Scientist: The site on this target, a DUF1289 domain-containing protein from unclassified Gammaproteobacteria, has a striking phenylalanine that both chains of our antibody Fv touch.

The target is: MSVLSPCISVCLHDPATDYCYGCGRTRAEIQTWKSPQTDQEWKTKNLEEIKARLSGFQHEAFERSYAYKKKHGVSPIKELKLKGEYK

The starting Fv is: VH: QVQLVQSGAEVKKPGASVKVSCKASGYTFTIFSINWVRQAPGQGLEWMGWINPSTDKTNYAQKVQGRVTMTADTSTSTAYMDLRSLRSDDTAVYYCARLPDWLFVAIGYDKDVWGQGTTVTVSS VL: DIVMTQTPLSLSVTPGQPASISCKSSQSLLNRFGINRLYWYLQKPGQPPQLLIYEASNRASGVPDRFSGSGSGTDFTLKISRVEAEDVGIYYCMQMLFPPATFGQGTKVEIK

Computed backbone of the complex, before any changes:
Amino acid sequence: MSVLSPCISVCLHDPATDYCYGCGRTRAEIQTWKSPQTDQEWKTKNLEEIKARLSGFQHEAFERSYAYKKKHGVSPIKELKLKGEYK
Amino acid sequence: QVQLVQSGAEVKKPGASVKVSCKASGYTFTIFSINWVRQAPGQGLEWMGWINPSTDKTNYAQKVQGRVTMTADTSTSTAYMDLRSLRSDDTAVYYCARLPDWLFVAIGYDKDVWGQGTTVTVSS
Amino acid sequence: DIVMTQTPLSLSVTPGQPASISCKSSQSLLNRFGINRLYWYLQKPGQPPQLLIYEASNRASGVPDRFSGSGSGTDFTLKISRVEAEDVGIYYCMQMLFPPATFGQGTKVEIK
């Protein structure tokens, strides 16, 4: 039962917090997600932590993108980049 | 071209319901939320709520909570707004819109898109 | 709900002259990342609103450079450096920090 990576293809970080503007993870958290030693319980807890960093319309935007990724295998932003579309 | 096309004008009596459609074309319908905004004659803009077509989740403004249902049909790329128990102060132009999205704006991909508007007149 | 207050509500401008519209919010529009969730719209007569400025200061695609936005937190300004006939309409500020999204009352801009 693997937890889907919250990466939604936004590669910009806030300098003050180091949070990704897209998924809310720090660079250190991103590296932890990539480690084969990281267990699913940690990933589940980190997902709740990053959602708490987002609120209002920003939280909804993340949730929509993550749900899309679960269904389609890629984030909506990655799909737009692969198609070369600017909509 | 990205486009939102709405159903035609409606004239209703108080207590009736209205269902406005909003057909999307030129983009993948499930990527963006659809917002509904209304404008009474001579008045400003009032946000009514949004629907996420991917999850069917909704968020309604408190003023219309309990009287509105927003739905999306992904097979036809069409959003709907059903407003019940109409009153004379529901007379307005109703817009569907793809409003600025935080994630897409952050990467420079966001475009604001509005339907042409649907006039709903509620009179006895 | 976040209240958005525009001043003035009406503005009559000689063509080629500047115009300035103020928008104040009842609470800060800065998100956790320091980005103002403030938007400016123009509604030309008989048309739906169209986006001019996003996130306080960025011009939307196709918007002439005579339009500029400034401000942060609770105080925002839209400036038109040289008003043209096509700029006639009602200008709205809007916030999208927290639901419900809310608009200012509008500023009607007319040509003298």

Colleague: That is Phe57, met by heavy Trp47 and light CDR-L3. Nearby, Arg64 forms a salt bridge with heavy Asp101. Numbering is sequential along each chain, and residues not marked heavy or light are the target's. All structures and binding outcomes here are computer predictions, not measurements.

Scientist: Light Arg32 touches Tyr19 and Arg53, light Phe33 lies against Asp14, Tyr19, Tyr21 and Leu54, and light Pro99 covers Gly56 and Phe57. Does the light R32K/F33Y/P99R variant lose affinity?

Colleague: Yes, predicted affinity is lost. Light Arg99 pairs with Glu60 and light Tyr33 hydrogen-bonds to Gln58, but these positions give up Tyr19, Leu54 and Gly56. The polar gains apparently cannot repay that packing.

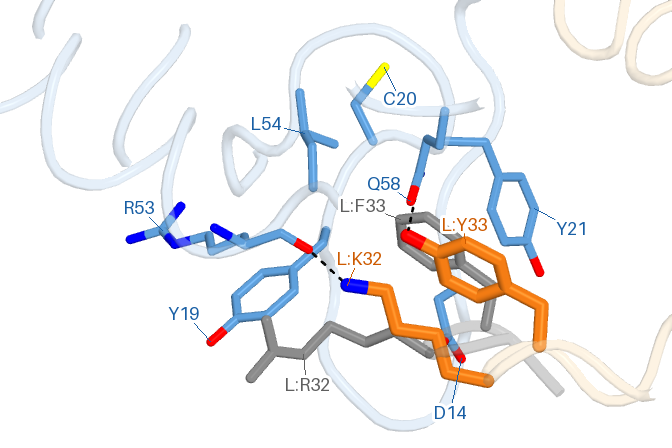
Light F33Y/R32K near Tyr19, Tyr21 and Arg53, with old side chains gray, new ones orange and target residues blue. Here and below, any dashes link polar atoms that lie close in one sampled model; some don't hold up in repeat predictions, and the text doesn't count them.

Scientist: Heavy Ile31 contacts Arg64, Tyr68, Pro76 and Leu80, heavy Ser54 grazes Tyr68, heavy Trp102 meets Tyr21 and Gln58, and light Ala101 touches Phe57. Does heavy I31L/S54V/W102Y with light A101W strengthen or weaken the complex?

Colleague: It weakens it greatly in the prediction, leaving no reliable pose. Shrinking a central ring or crowding Phe57 could be responsible.

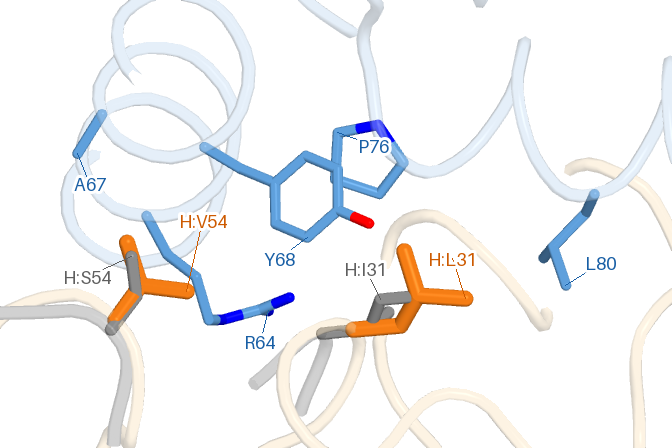
Heavy I31L/S54V near Arg64, Tyr68, Pro76 and Leu80.

Scientist: Heavy Ser33 hydrogen-bonds to Arg64 and light Asn31 to Gln58, while light Arg37 brushes Phe57. What would you expect from heavy S33N with light N31K/R37M?

Colleague: Expect stronger binding, probably, so this becomes the baseline. Heavy Asn33 rests against Arg64, light Lys31 keeps the Gln58 bond, and light Met37 has no lasting contact. These contacts don't clearly explain the gain.

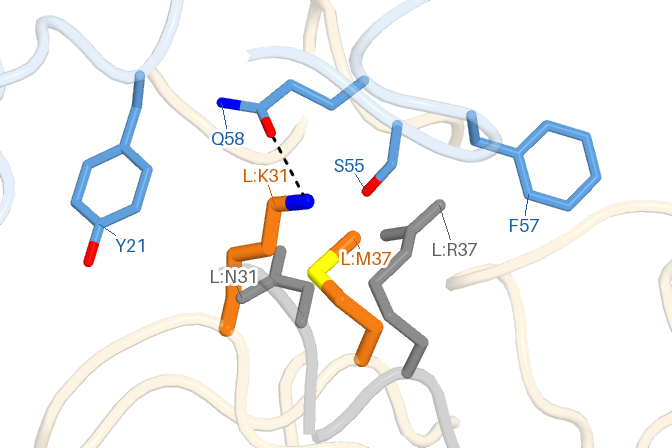
Light N31K/R37M near Phe57 and Gln58.

Scientist: Heavy Tyr109 now touches Leu80 and Tyr86, light Arg32 touches Tyr21, and light Met96 and Pro99 flank Phe57. Does heavy Y109R with light R32K/M96I/P99K make the binder less effective?

Colleague: Yes, less effective, as modelled. Heavy Arg109, light Lys32 and light Ile96 only skim the target, and light Lys99 loses Gly56. Thinner packing is the likely cost.

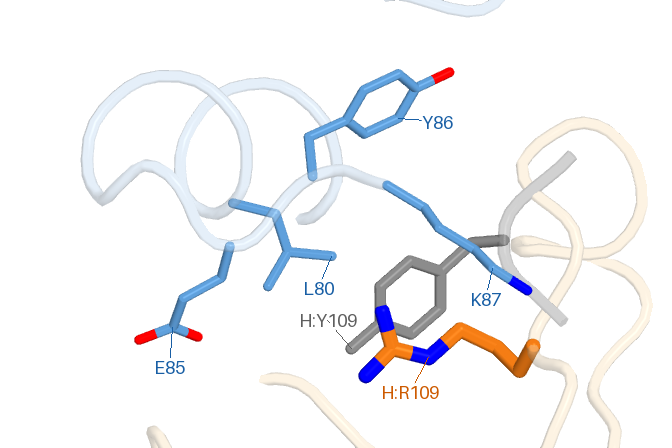
Heavy Y109R near Leu80, Glu85, Tyr86 and Lys87.

Scientist: Heavy Thr30 hydrogen-bonds to Tyr68, and heavy Asp101 pairs with Arg64. Would heavy T30D/D101Y count as affinity-maturing?

Colleague: No, it sharply erodes predicted affinity. Heavy Tyr101 reaches Ala61 and Arg64 but cannot balance the arginine's charge, probably a major loss. Heavy Asp30 also drops the Tyr68 bond.

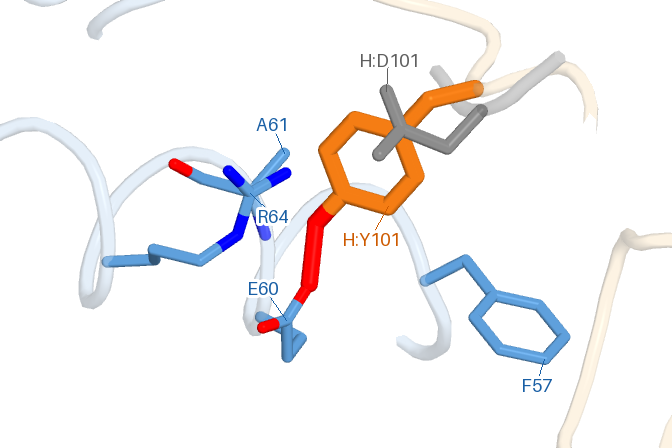
Heavy D101Y near Glu60, Ala61 and Arg64.

Scientist: Heavy Tyr27 grazes Glu85, heavy Thr28 hydrogen-bonds to it, heavy Leu103 lies against Arg64, Pro76 and Ile77, and light Pro100 brushes Phe57. Does heavy Y27F/T28M/L103V with light P100N lose affinity?

Colleague: Yes, predicted affinity falls steeply, and no trustworthy pose emerges. Methionine lacks threonine's hydroxyl and valine has less reach than leucine, so either may contribute.

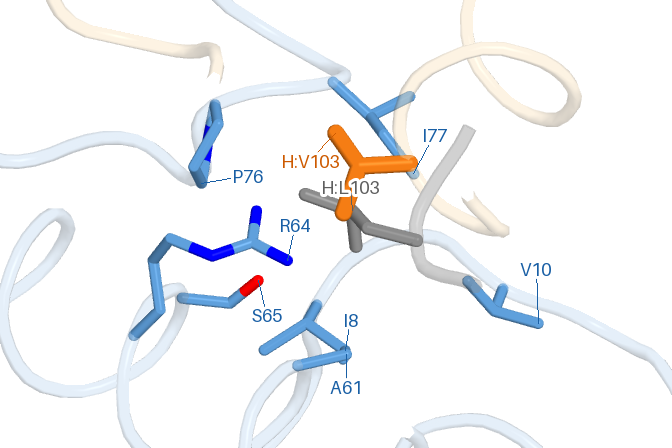
Heavy L103V, laid onto the earlier design's pose, near Arg64, Pro76 and Ile77.

Scientist: Heavy Tyr27 still grazes Glu85, heavy Ile31 and Phe32 share Leu80, and light Phe33 touches Pro15. Does heavy Y27W/I31M/F32Y with light F33Y strengthen or weaken the complex?

Colleague: The model says it weakens it. Heavy Met31 keeps its packing and light Tyr33 adds some, but heavy Tyr32 scarcely reaches Leu80. Heavy Thr28 and Thr30 lose their hydrogen bonds, suggesting that bulkier neighbours unsettle CDR-H1.

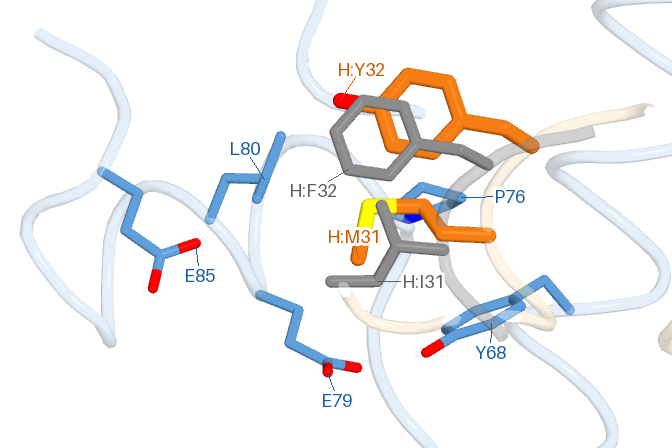
Heavy I31M/F32Y near Pro76, Glu79 and Leu80.

Scientist: Heavy Ser54 now contacts Tyr68, Lys71 and His72, and heavy Tyr109 rests on Leu80 and Tyr86. What would you expect from heavy S54D/Y109F?

Colleague: Stronger predicted binding, making this the baseline. Heavy Asp54 keeps the serine's hydrogen bonds and adds a salt bridge to Lys71, while heavy Phe109 makes no stable contact here. The charge pair is the likelier cause, though it isn't isolated.

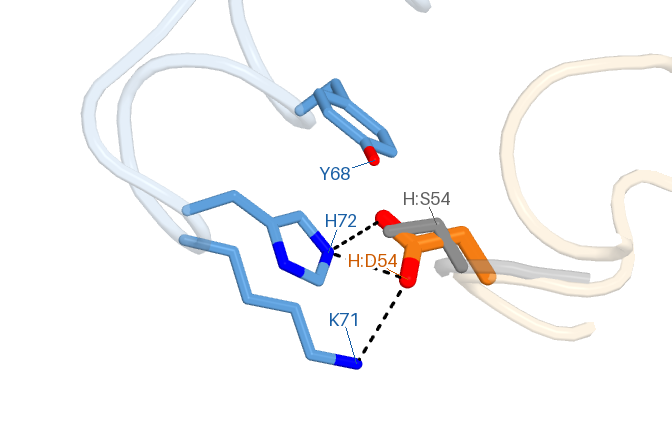
Heavy S54D near Tyr68, Lys71 and His72.

Scientist: Heavy Leu103 touches Pro76, and heavy Val105 has no steady partner. Light Arg32 skims Asp14 and Arg53, and light Leu97 bonds backbone to backbone with Phe57. Does heavy L103M/V105A with light R32N/L97G make the binder less effective?

Colleague: No, it is predicted to be more effective and becomes the baseline. Heavy Met103 spans Arg64, Pro76 and Ile77, light Asn32 hydrogen-bonds to the Arg53 backbone, and light Gly97 keeps the Phe57 bond. Flexible methionine may fit better, and removing an arginine near Arg53 may ease repulsion.

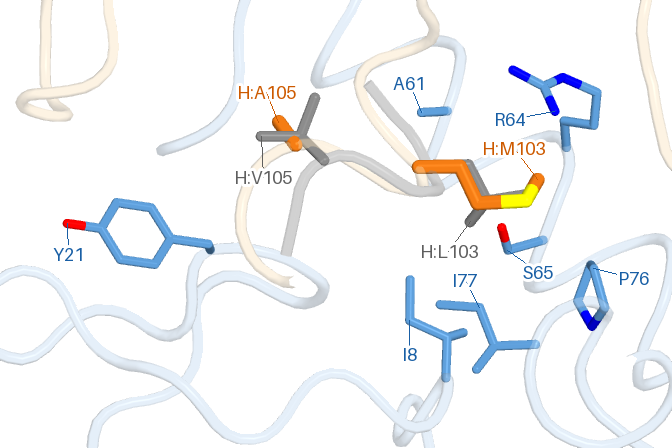
Heavy L103M/V105A near Arg64, Pro76 and Ile77.

Scientist: Heavy Ala106 sits against Leu12 and Tyr21, light Met96 against Phe57, and light Pro99 against Gly56 and Phe57. Would heavy A106L with light M96L/P99E mature affinity?

Colleague: No, computed affinity erodes. Heavy Leu106 trades Leu12 for Val10, light Leu96 hardly reaches Phe57, and light Glu99 loses Gly56. The fit around Phe57 seems to loosen.

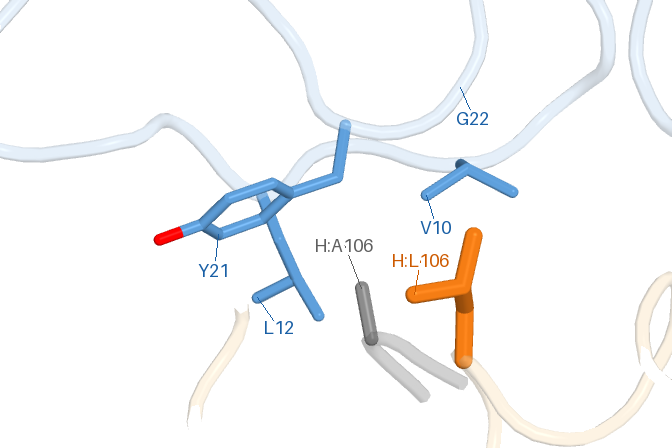
Heavy A106L near Val10, Leu12 and Tyr21.

Scientist: Heavy Thr28 hydrogen-bonds to Lys83 and Glu85, light Lys31 grazes Ser55, and light Ala101 grazes Phe57. Does heavy T28L with light K31S/A101M lose affinity?

Colleague: Yes, in the prediction it does. Heavy Leu28 packs broadly but loses those bonds, and grease probably suits this charged patch poorly. Light Met101 reaches Phe57, while heavy Trp47 lets go of it.

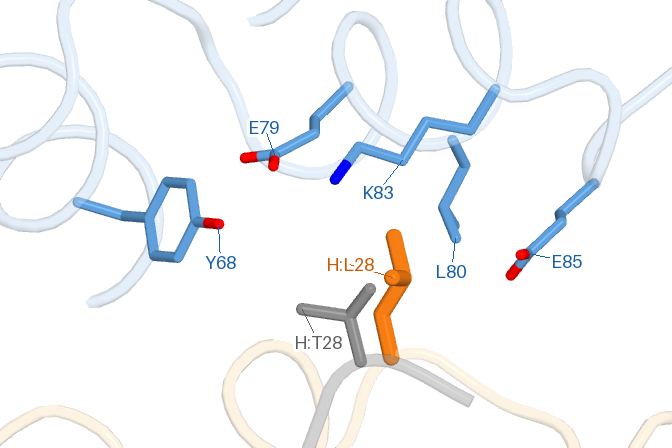
Heavy T28L near Glu79, Lys83 and Glu85.

Scientist: Heavy Ile31 contacts Tyr68, Pro76, Glu79 and Leu80. Light Phe33 spreads over Tyr19, Tyr21 and Leu54, and light Phe98 and Pro99 cover Gly56. Does heavy I31L with light F33H/F98V/P99A strengthen or weaken the complex?

Colleague: It is predicted to weaken it. Heavy Leu31 keeps its partners, but light His33 holds only Tyr21 and Gln58, and light Val98 and Ala99 leave Gly56. The smaller side chains probably cover too little.

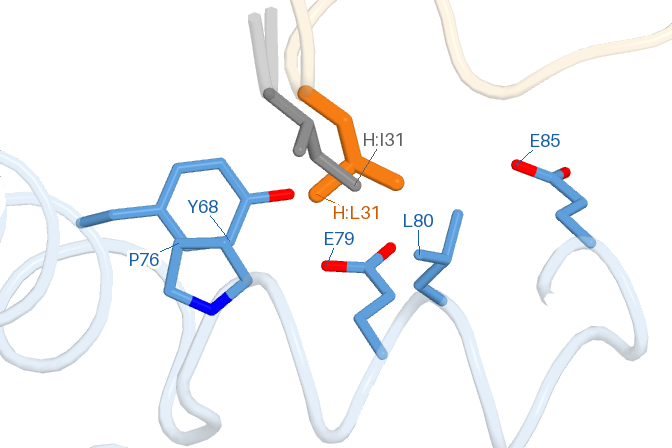
Heavy I31L near Tyr68, Pro76, Glu79 and Leu80.

Scientist: Heavy Trp102 lies against Tyr21, Phe57 and Gln58, and light Asn32 bonds to the Arg53 backbone. What would you expect from heavy W102R with light N32L?

Colleague: Expect much weaker binding. Heavy Arg102 retains only Gln58, and light Leu32 gains packing but loses the Arg53 bond. Arginine likely cannot replace a broad ring between the target's aromatics.

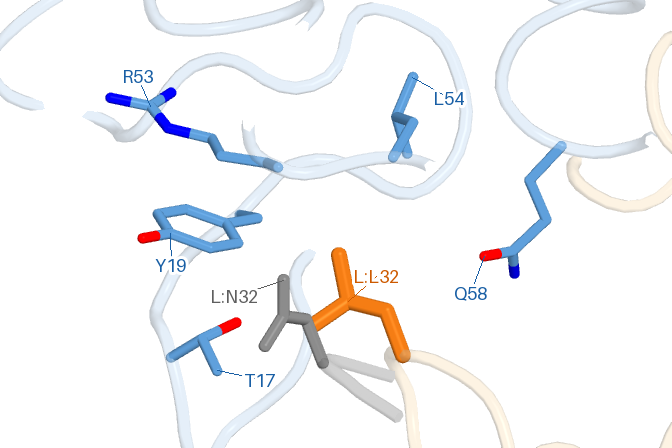
Light N32L near Tyr19, Arg53 and Gln58.

Scientist: Heavy Ile31 still sits on the patch around Leu80, and light Gly97 bonds to the Phe57 backbone. Does heavy I31L with light G97P make the binder less effective?

Colleague: Yes, according to the model. Heavy Leu31 again keeps its contacts, but light Pro97 disengages. Proline has no backbone NH and restricts the loop, which could explain why leucine and glycine make this bond and it doesn't.

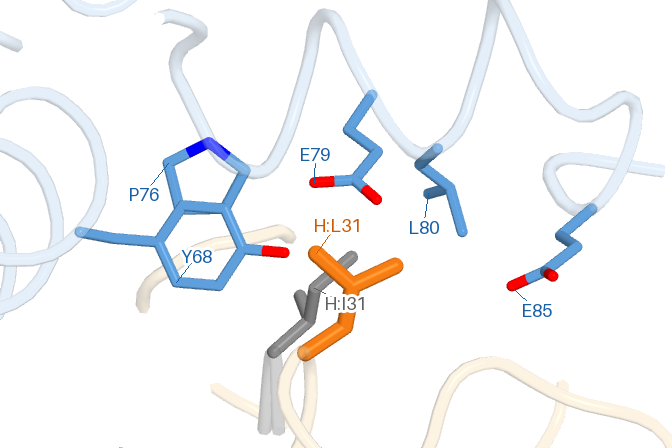
Heavy I31L beside Tyr68, Pro76 and Leu80.

Scientist: Heavy Phe104 touches Ile77 and Leu80, sharing the latter with heavy Ile31. Would heavy I31V/F104I mature affinity?

Colleague: No, predicted affinity stays about flat, and the baseline stands. Heavy Val31 keeps Tyr68 and Leu80 and adds a backbone bond to Arg64, while heavy Ile104 keeps Ile77. This patch seems to tolerate smaller hydrophobic residues.

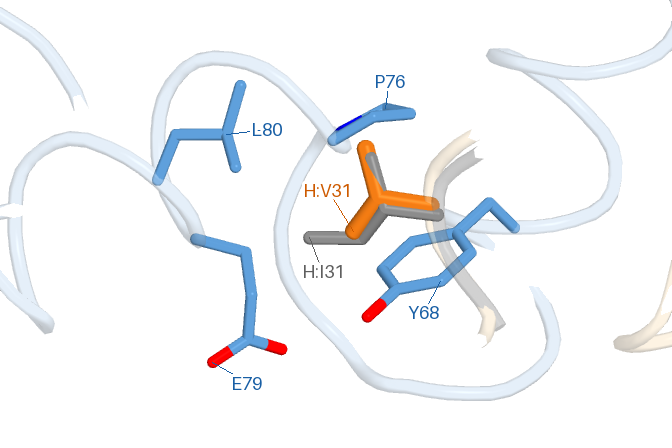
Heavy I31V near Tyr68, Pro76 and Leu80.

Scientist: Heavy Asp54 pairs with Lys71, heavy Met103 spans Arg64, Pro76 and Ile77, and light Pro99 covers Gly56 and Phe57. Does heavy D54Q/M103F with light P99I lose affinity?

Colleague: Yes, a large loss is predicted. Light Ile99 keeps its contacts, but heavy Gln54 forfeits the salt bridge. Heavy Phe103 contacts Tyr21 instead, and heavy Phe104 leaves Ile77 and Leu80, suggesting that the rigid ring displaces CDR-H3.

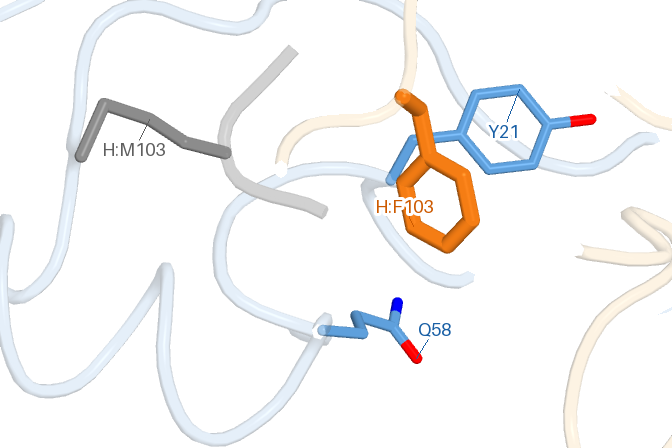
Heavy M103F near Tyr21 and Gln58, with the old binder laid onto the new pose.

Scientist: Heavy Thr28 bonds to Lys83 and Glu85, heavy Trp50 covers Phe57 and Glu60, heavy Asp101 pairs with Arg64 close to Glu60, and light Asn32 bonds to Arg53. Does heavy T28E/W50K/D101L with light N32Y strengthen or weaken the complex?

Colleague: It weakens the modelled complex severely, with no dependable pose. Leucine cannot pair with Arg64, echoing heavy D101Y, but several contacts are disturbed together.

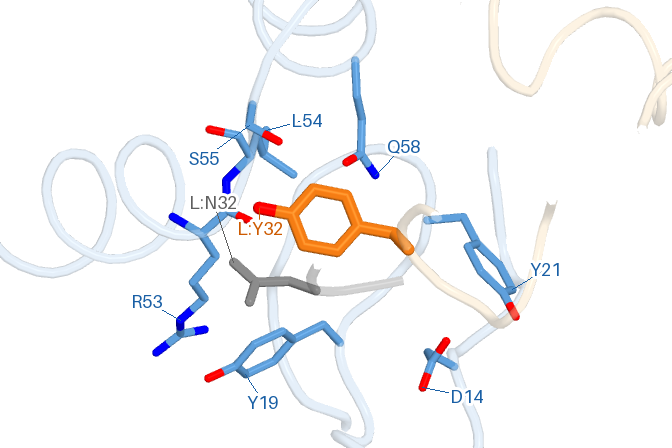
Light N32Y, laid onto the earlier design's pose, near Tyr19, Arg53 and Gln58.

Scientist: Which design is best overall?

Colleague: The one carrying heavy S33N/S54D/L103M/V105A/Y109F and light N31K/R32N/R37M/L97G. It is predicted to bind far better than the start, with a confidently modelled interface.

Its sequence is: VH: QVQLVQSGAEVKKPGASVKVSCKASGYTFTIFNINWVRQAPGQGLEWMGWINPDTDKTNYAQKVQGRVTMTADTSTSTAYMDLRSLRSDDTAVYYCARLPDWMFAAIGFDKDVWGQGTTVTVSS VL: DIVMTQTPLSLSVTPGQPASISCKSSQSLLKNFGINMLYWYLQKPGQPPQLLIYEASNRASGVPDRFSGSGSGTDFTLKISRVEAEDVGIYYCMQMGFPPATFGQGTKVEIK

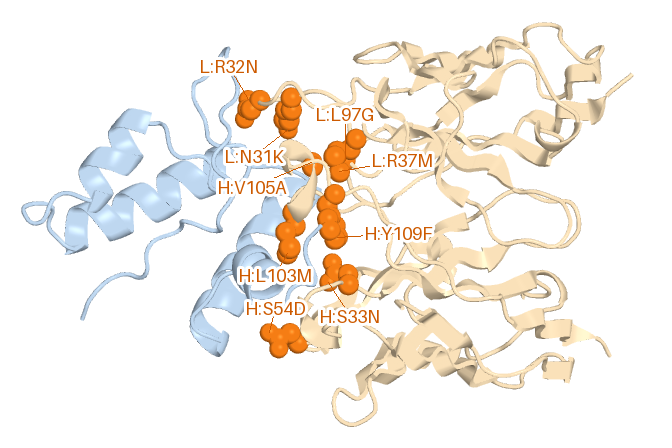
The whole final complex, with the target pale blue, the binder pale orange and side chains that differ from the start as orange spheres.

Scientist: So what does this target want from a binder?

Colleague: Substitutions always came in groups, so individual preferences are inferred. The predictions favor surrounding Phe57 with heavy Trp47, Trp50 and Trp102 and light Met96 and Pro99, plus a backbone bond from light Gly97. They favor aspartates at heavy 101 and 54, facing Arg64 and Lys71, and small polar residues at heavy 28 for Lys83 and Glu85, heavy 33 for Glu60 and Arg64, and light 32 for Arg53.

Light 33 seems to suit phenylalanine, against Tyr19 and Tyr21. The patch around Pro76, Ile77 and Leu80 suits flexible methionine at heavy 103 and hydrophobic residues at heavy 31 and 104, where there is some latitude in size.

The predictions argue against removing either aspartate, replacing heavy Trp102 or light Pro99, putting proline at light 97 or a ring at heavy 103, and trading established packing for a new polar contact.